# Stepwise swaps in a nanobody against a RelE/ParE family toxin

The target was a type II toxin-antitoxin system RelE/ParE family toxin from Endozoicomonas, possibly a single domain of it. Structures and outcomes alike came from computational prediction, and none was confirmed by experiment.

Target sequence: MIEWSSAALEQLEAHCEFIDNHVEGIASEDVVVEIVDTIASLERFPKMGRRIKNNIYKLTAVSSRYIIHYTIGNTVRIEGIYHYRQNRDRP

Starting nanobody: QVQLVESGGGLVQAGGSLRLSCAASGSINDRYILGWYRQAPGKQREVVATSFRSDLPLYADSVKGRFTISRDNDKNTVDLQMNNLKPEDTADYYCRASRRSGGGGSKNYWGQGTQVTVSS

The two are predicted to dock like this:
């Protein structure tokens, strides 16, 4: 089961707004579908991402343009969705 | 241009149910990202549920399994069925619609809100 934090859902919506305002030729819906499909694989393979720290993992999506931060506990919880230019992945 | 009007808020006891409805004045379709947000007193507004299209609803973990977002493109509505309500669900609830603008940018539309109070 995949759970979404409110923060991650808001970040996903903010990414859609950015695409719609600044990127021609791309429907933000198509980006969301690809991100959600990538995340769906975590139900079967929760450790497919790279471990950052403790139970926190990251996984890339959409040709490595998006970075998904997630935690593994009783369920997989999506903690954040970042665009690669946001530099959330410094280490 | 789209106007959004929420309805269905009110006072309910914990464990109860409410159905919020958001009526849009213009045609909405799967190019619209539709969502419900809430804001409790003294807190930041947060997303509750988002319908990226009719078959792609996502829920915040605090409400998953209890709330259901549904859209009806023919009736131009987006509803939020809220079950097993808890006092922490007390907030102003807002409907949002977002669409890619053909003229260089997305259009964001917000309703005025409807109050939900859940008593213990």
């Amino acid at each position: 089961m995949i759970e979404w934090s409110s923060a991650a859902l808001e970040q996903l919506e903010a990414h859609c707004e950015f695409i719609d305002n600044h990127v021609e030729g791309i429907a933000s819906e198509d980006v969301v579908v690809e991100i959600v499909d990538t995340i769906a694989s975590l139900e079967r393979f929760p450790k497919m991402g790279r471990r950052i720290k403790n139970n926190i993992y990251k996984l890339t999506a959409v040709s490595s343009r998006y970075i998904i931060h997630y935690t593994i506990g009783n369920t997989v919880r999506i903690e954040g969705i970042y665009h690669y230019r946001q530099n959330r992945d410094r280490p | 241009q789209v106007q959004l009007v929420e309805s269905g808020g009110g006072l309910v006891q914990a464990g109860g149910s409410l159905r919020l409805s958001c009526a849009a004045s213009g045609s909405i379709n799967d190019r619209y990202i539709l969502g419900w947000y809430r804001q409790a007193p003294g807190k930041q507004r947060e997303v509750v549920a988002t319908s990226f299209r009719s078959d792609l609803p996502l829920y915040a973990d605090s409400v998953k399994g209890r709330f259901t977002i549904s859209r009806d493109n023919d009736k131009n509505t987006v509803d939020l069925q809220m079950n097993n309500l808890k006092p922490e669900d007390t907030a102003d609830y807002y409907c949002r619609a977002s669409r890619r603008s053909g003229g260089g940018g997305s259009k964001n539309y917000w309703g005025q809100g409807t109050q939900v109070t859940v008593s213990s």

Numbering runs sequentially along each chain, with no antibody scheme.

The starting nanobody lay along the target helix running from S6 to N21. In CDR2, F52 rested on target L9, L12, C16 and V32, and L58 on target W4 and L9. Framework D61 paired its backbone with the strand at target W4, while binder Y37 and T50 hydrogen-bonded to target E13. CDR3 covered the helix's acidic far end, where R96 formed salt bridges with target E13 and E17.

Each step applied its swaps to the parent, meaning the best design so far, and was compared with it. Swapped positions always belong to the binder.

## Step 1: F to L at position 52, R to H at position 96

This pair ranked far worse, and the model could not place the nanobody reliably. F52 had covered the target's hydrophobic patch, and R96 had bridged target E13 and E17. Leucine is smaller than phenylalanine and histidine is mostly uncharged, so either swap could have contributed.

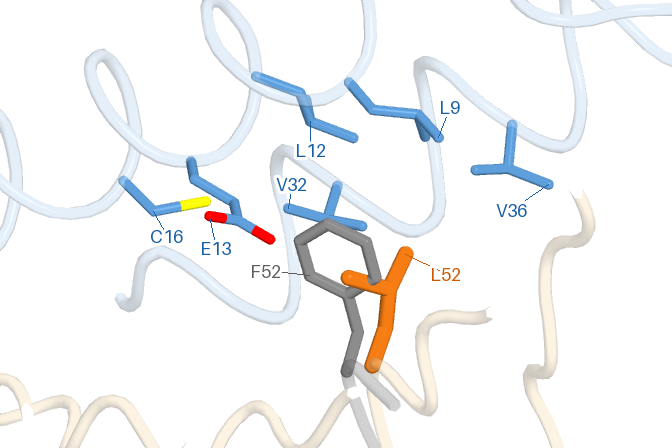
F to L at position 52 near target L9, L12, C16 and V32, with the old side chain gray, the new one orange and target residues blue. Only one of the repeated predictions is pictured each time, with dashes for its possible hydrogen bonds; a bond that most other predictions lack is treated as absent in the text.

## Step 2: L to F at position 58, G to I at position 105

By the model, the variant was far less likely to bind, and its pose was uncertain. L58 had fitted against target W4 and L9, while G105 in CDR3 only grazed target D20 and N21. The larger ring may have crowded the interface, or isoleucine may have restricted the loop.

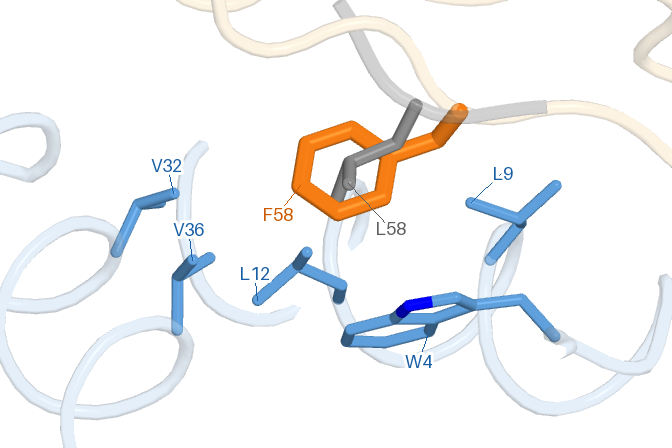
L to F at position 58 beside target W4, L9, L12, V32 and V36.

## Step 3: R to P at position 53, R to Y at position 96

The design ranked far worse, with no dependable pose. Both arginines had paired with target glutamates, R53 with E29 and R96 with E13 and E17. The swaps removed positive charge facing an acidic surface, and proline may also have distorted CDR2.

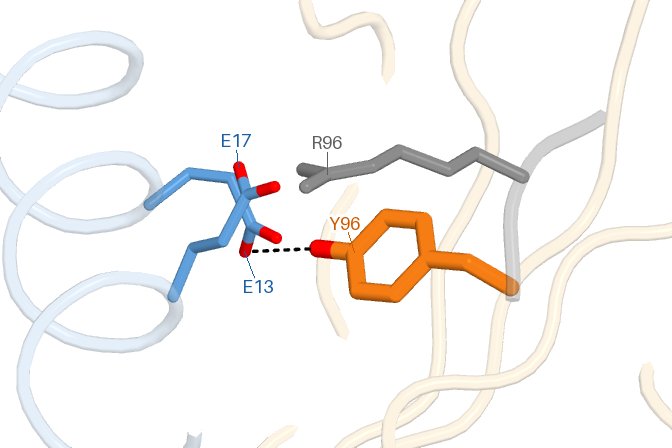
R to Y at position 96 beside target E13 and E17.

## Step 4: R to N at position 96, R to Q at position 100

These CDR3 swaps made binding far less likely, by the model, which settled on no clear arrangement. R100 had lain against target D20 and hydrogen-bonded to the backbone of target I26. Amides can still hydrogen-bond, but lack arginine's reach and charge. The effects at 96 and 100 could not be separated.

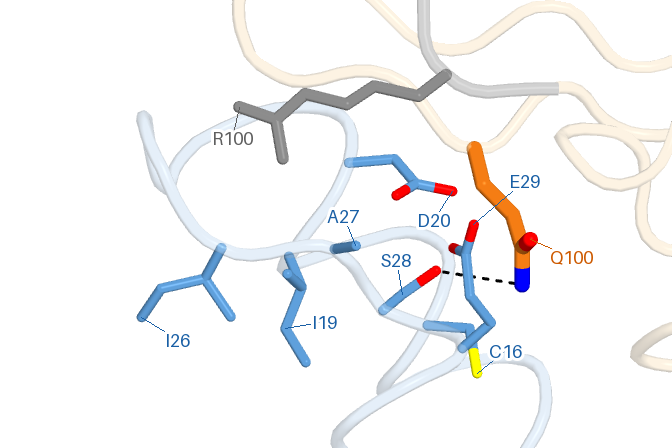
R to Q at position 100 near target D20, I26 and E29.

## Step 5: R to G at position 96, S to Q at position 98

The variant ranked better and became the parent. G96 gave up the salt bridges, while Q98 reached target E17, where serine had made no steady contact. In CDR2, L56 gained packing on target V32 and L58 on target V36. The R96 bridges were therefore dispensable in this setting, perhaps because the nanobody settled more closely onto the hydrophobic patch.

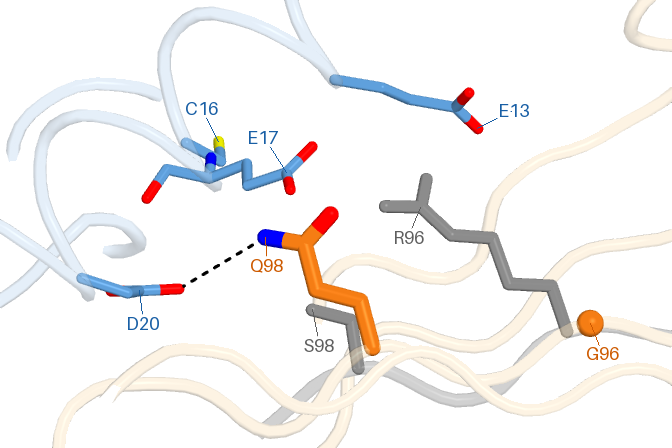
S to Q at position 98 and R to G at position 96, with target E13, C16, E17 and D20.

## Step 6: L to M at position 56, S to T at position 101

This pair ranked worse and was dropped. M56 kept leucine's contact with target V32 and added V33, while T101 brushed target D20 just as serine had. The contacts did not explain the decline.

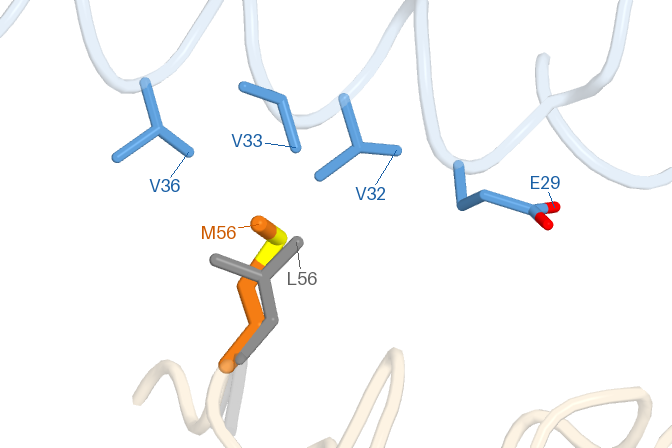
L to M at position 56 near target E29, V32, V33 and V36.

## Step 7: G to P at position 105, S to V at position 106

By the model, this design was more likely to bind, and both swaps were carried forward. V106 kept the backbone hydrogen bond to target N21 and added packing against target E17, D20 and N21, whose side-chain carbons can support a small hydrophobic group. P105, like glycine, hardly met N21, but may have stiffened CDR3. Either could have helped.

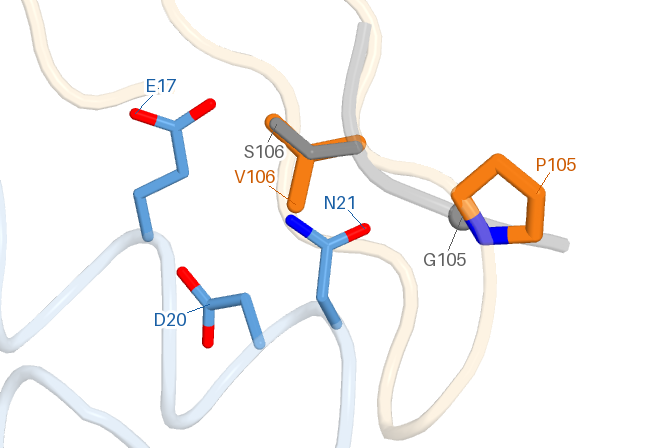
S to V at position 106 and G to P at position 105, with target E17, D20 and N21.

## Step 8: I to L at position 33, L to I at position 56, R to N at position 100

The trio ranked far worse and yielded no trustworthy pose. I33 in CDR1 had touched target C16, and L56 target V32. In this parent, R100 lay on target D20, hydrogen-bonded to S28 and formed a salt bridge with E29. Losing that reach was a plausible cause, though altered branching at 33 or 56 could also have spoiled the fit.

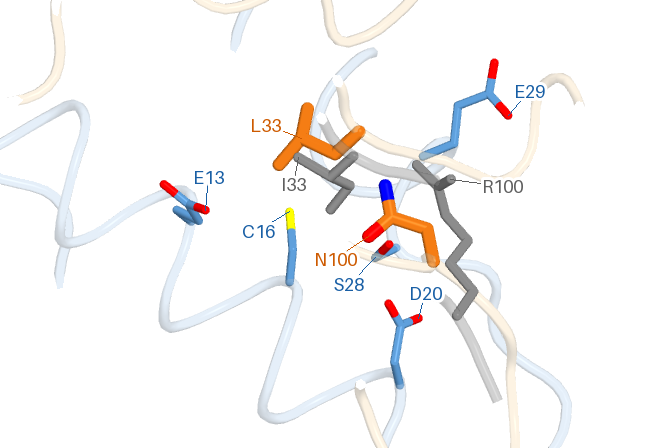
R to N at position 100 and I to L at position 33, near target C16, D20, S28 and E29.

## Step 9: R to Y at position 100, G to L at position 102, P to L at position 105

Predicted binding became far less likely, and the placement was unreliable. Tyrosine could not supply the R100 salt bridge to target E29. G102 had made a backbone hydrogen bond with target D20, which a bulky leucine might disturb, and the proline near target N21 was gone too.

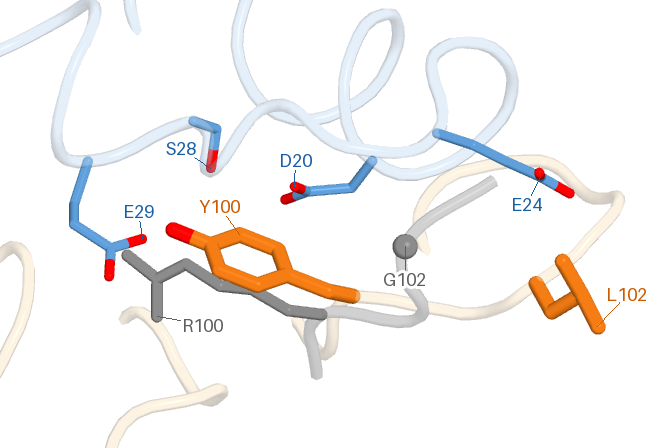
R to Y at position 100 and G to L at position 102, laid onto the parent's pose near target D20, E24, S28 and E29.

## Step 10: Y to W at position 59, P to L at position 105

The result ranked far worse. Before and after, position 59 in CDR2 only skimmed target W4 and L9, and position 105 only skimmed target N21. With contacts unchanged, an effect on the nanobody's own shape was possible but unproven.

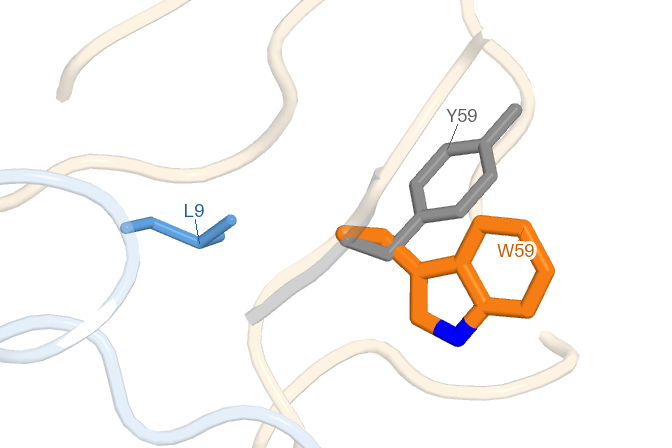
Y to W at position 59 near target L9.

## Step 11: F to L at position 52, L to K at position 58, G to S at position 102

The model judged this variant far less likely to bind and found no firm pose. The swaps shrank the side chain over target L12 and V32, put a charge where L58 had met target W4 and L9, and replaced a glycine bonded to the backbone of target D20. Any of them could have hurt.

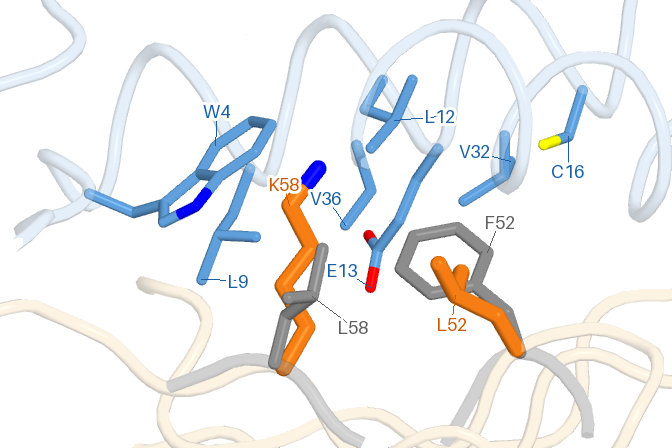
F to L at position 52 and L to K at position 58, laid onto the parent's pose near target W4, L9, L12 and V32.

## Step 12: G to Y at position 103, N to I at position 108

These CDR3 swaps ranked far worse. Y103 lost glycine's backbone hydrogen bond with target D20 and found no lasting contact. I108 lost asparagine's hydrogen bond to target E17 and scarcely reached it. Binder S101 gained packing on D20, suggesting that the loop had shifted.

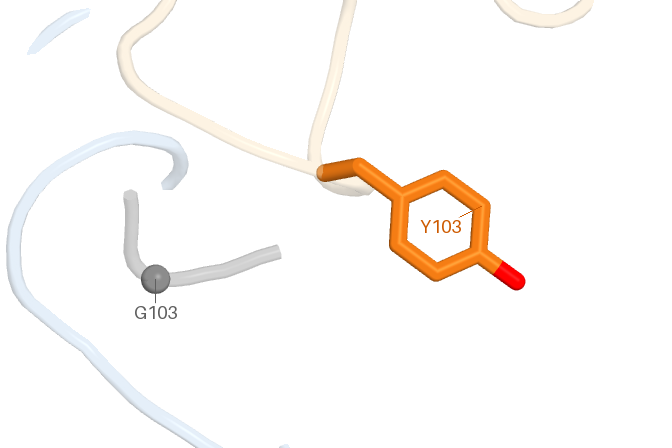
G to Y at position 103, with the parent laid onto the new pose and no target residue close enough to draw.

## Step 13: Q to E at position 98, G to N at position 104

Binding was far less likely, by the model. E98 still lay on target E17 and hydrogen-bonded to its backbone, but brought negative charge close to both E17 and D20. N104 lost glycine's backbone bond with target D20. Repulsion and a disturbed loop were both reasonable explanations.

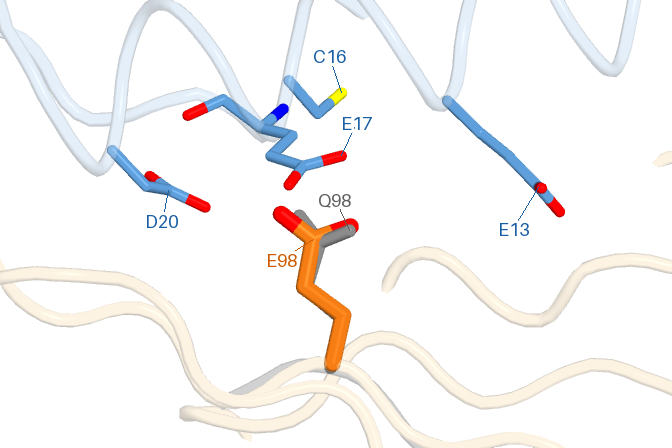
Q to E at position 98 beside target E13, C16, E17 and D20.

## Step 14: G to A at position 102, G to A at position 104

The double swap ranked worse. Both positions lost their backbone hydrogen bonds with target D20, although binder F52 gained contact with target L9. Since even methyl groups did this, the loop probably relied on glycine's flexibility or small size at one or both positions.

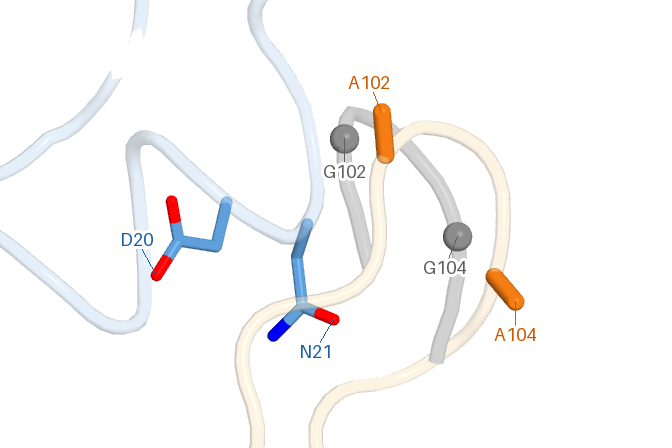
G to A at positions 102 and 104, near target D20 and N21.

## Step 15: N to S at position 29, Q to R at position 98, V to S at position 106

By the model, this combination was less likely to bind. R98 packed on target C16 and E17 and formed a salt bridge with D20. S106 hydrogen-bonded to target N21 but lost valine's packing, which may have outweighed the new bridge. Position 29 in CDR1 made no steady contact either way.

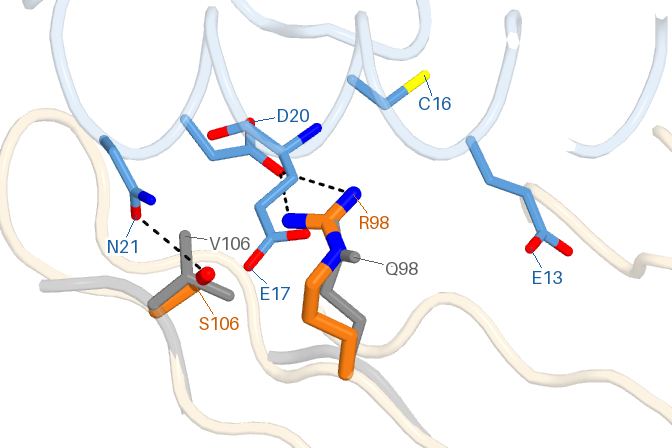
Q to R at position 98 and V to S at position 106, near target C16, E17, D20 and N21.

## Step 16: Y to F at position 59, S to Y at position 101

The variant ranked worse, so the step 7 design remained the parent. Position 59 stayed at the margin of target W4 and L9, and position 101 at the margin of target D20. The contacts offered no explanation.

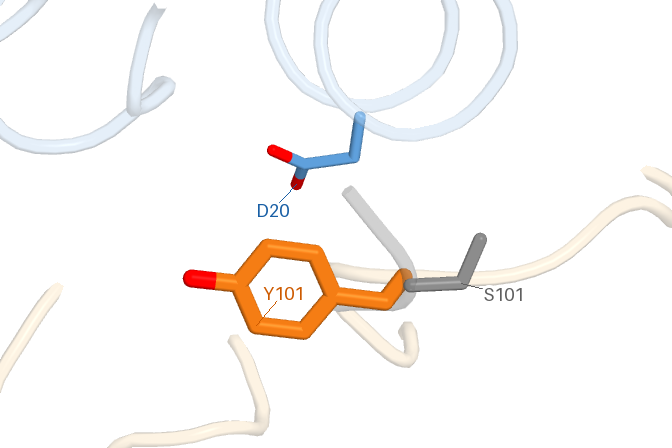
S to Y at position 101 near target D20.

## Step 17: P to I at position 57, G to R at position 96, N to I at position 108

This design ranked better and became the parent. The restored R96 formed a salt bridge with target E13, and I108 traded a hydrogen bond for packing on target E17. Position 57 in CDR2 still had no steady contact. Binder Y37 gained packing on target E10, and F52 on target L9. I108 had also appeared in step 12, so either the swap at 103 caused that drop or isoleucine depended on its surroundings.

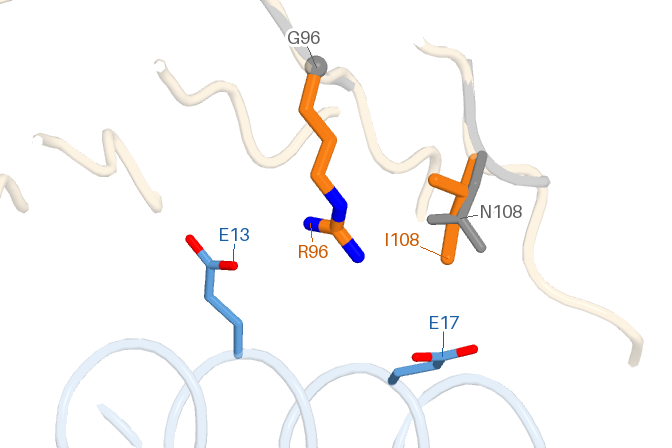
N to I at position 108 and G to R at position 96, beside target E13 and E17.

## Step 18: Y to P at position 32, R to V at position 99

The model rated this pair more likely to bind, and it was kept. Neither position, in CDR1 and CDR3 respectively, held a steady target contact before or after. However, binder R31 gained a salt bridge with target E29, and T50 gained packing on target L9. The benefit was probably indirect, through loop shape.

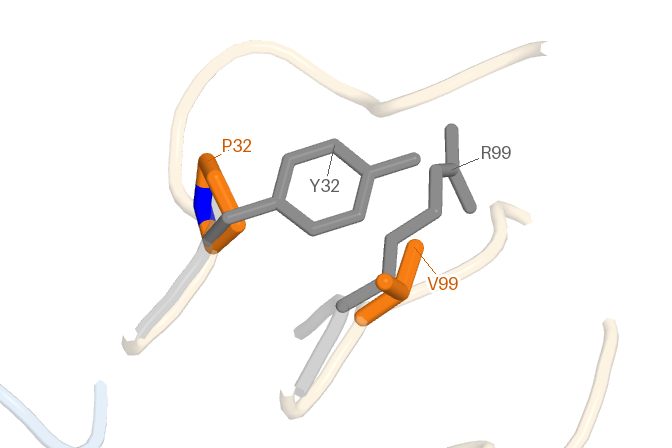
Y to P at position 32 and R to V at position 99, with no target residue close enough to draw.

## Step 19: F to L at position 52, P to V at position 105

The swaps ranked far worse. L52 kept target L12 and V32 but no longer reached L9, E13 or C16, while V105 stayed peripheral to target N21. Framework Y37 and V47 lost contacts with target E10, and T50 with L9, despite new packing of binder R53 on E29 and L56 on V36. The smaller residue at 52 may have unseated the interface, though the lost proline could share the blame.

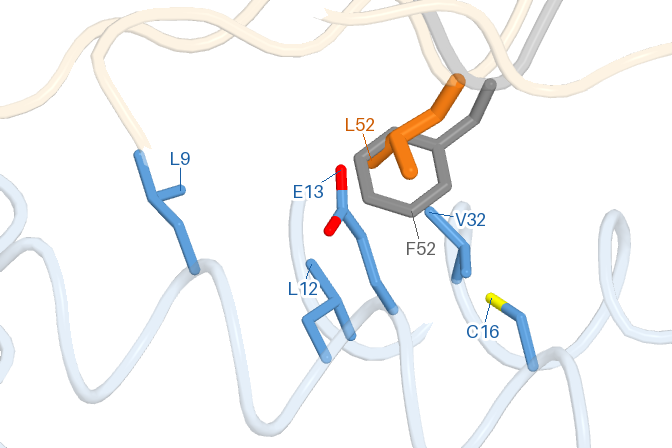
F to L at position 52 against target L9, L12, E13, C16 and V32.

## The final design

The step 18 design was the best overall. It ranked far better than the start, with a confidently predicted interface, and carried P32, I57, Q98, V99, P105, V106 and I108 as new residues.

Final sequence: QVQLVESGGGLVQAGGSLRLSCAASGSINDRPILGWYRQAPGKQREVVATSFRSDLILYADSVKGRFTISRDNDKNTVDLQMNNLKPEDTADYYCRAQVRSGGGPVKIYWGQGTQVTVSS

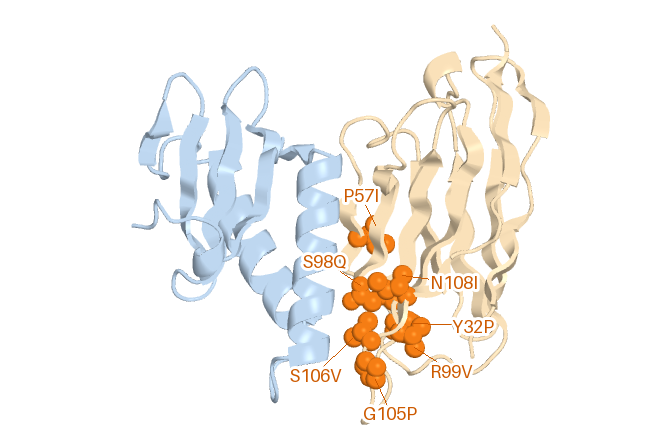
The final complex, with the target pale blue, the binder pale orange and side chains that differ from the start as orange spheres.

## What this target wants from a binder

The predictions favored hydrophobic cover for target W4, L9, L12, C16, V32 and V36, with aromatic F52 at the center and aliphatic I33, L56 and L58 around it. Framework V47, D61 and K64 held the target's N-terminal end through backbone hydrogen bonds, and Y37 and T50 bonded to target E13, though none of these was varied.

On the acidic surface, they favored binder R31, R96 and R100, finally paired with target E29, E13 and D20, although R96 was not indispensable. Neutral Q98, V106 and I108 packed around target E17. CDR3 fared best with glycines at 102 to 104 and proline at 105.

The predictions argued against leucine at 52, negative charge at 98, replacing R100 or the loop glycines at 102 to 104, and large aliphatic residues at 105. Because every step combined swaps, these preferences remain inferences.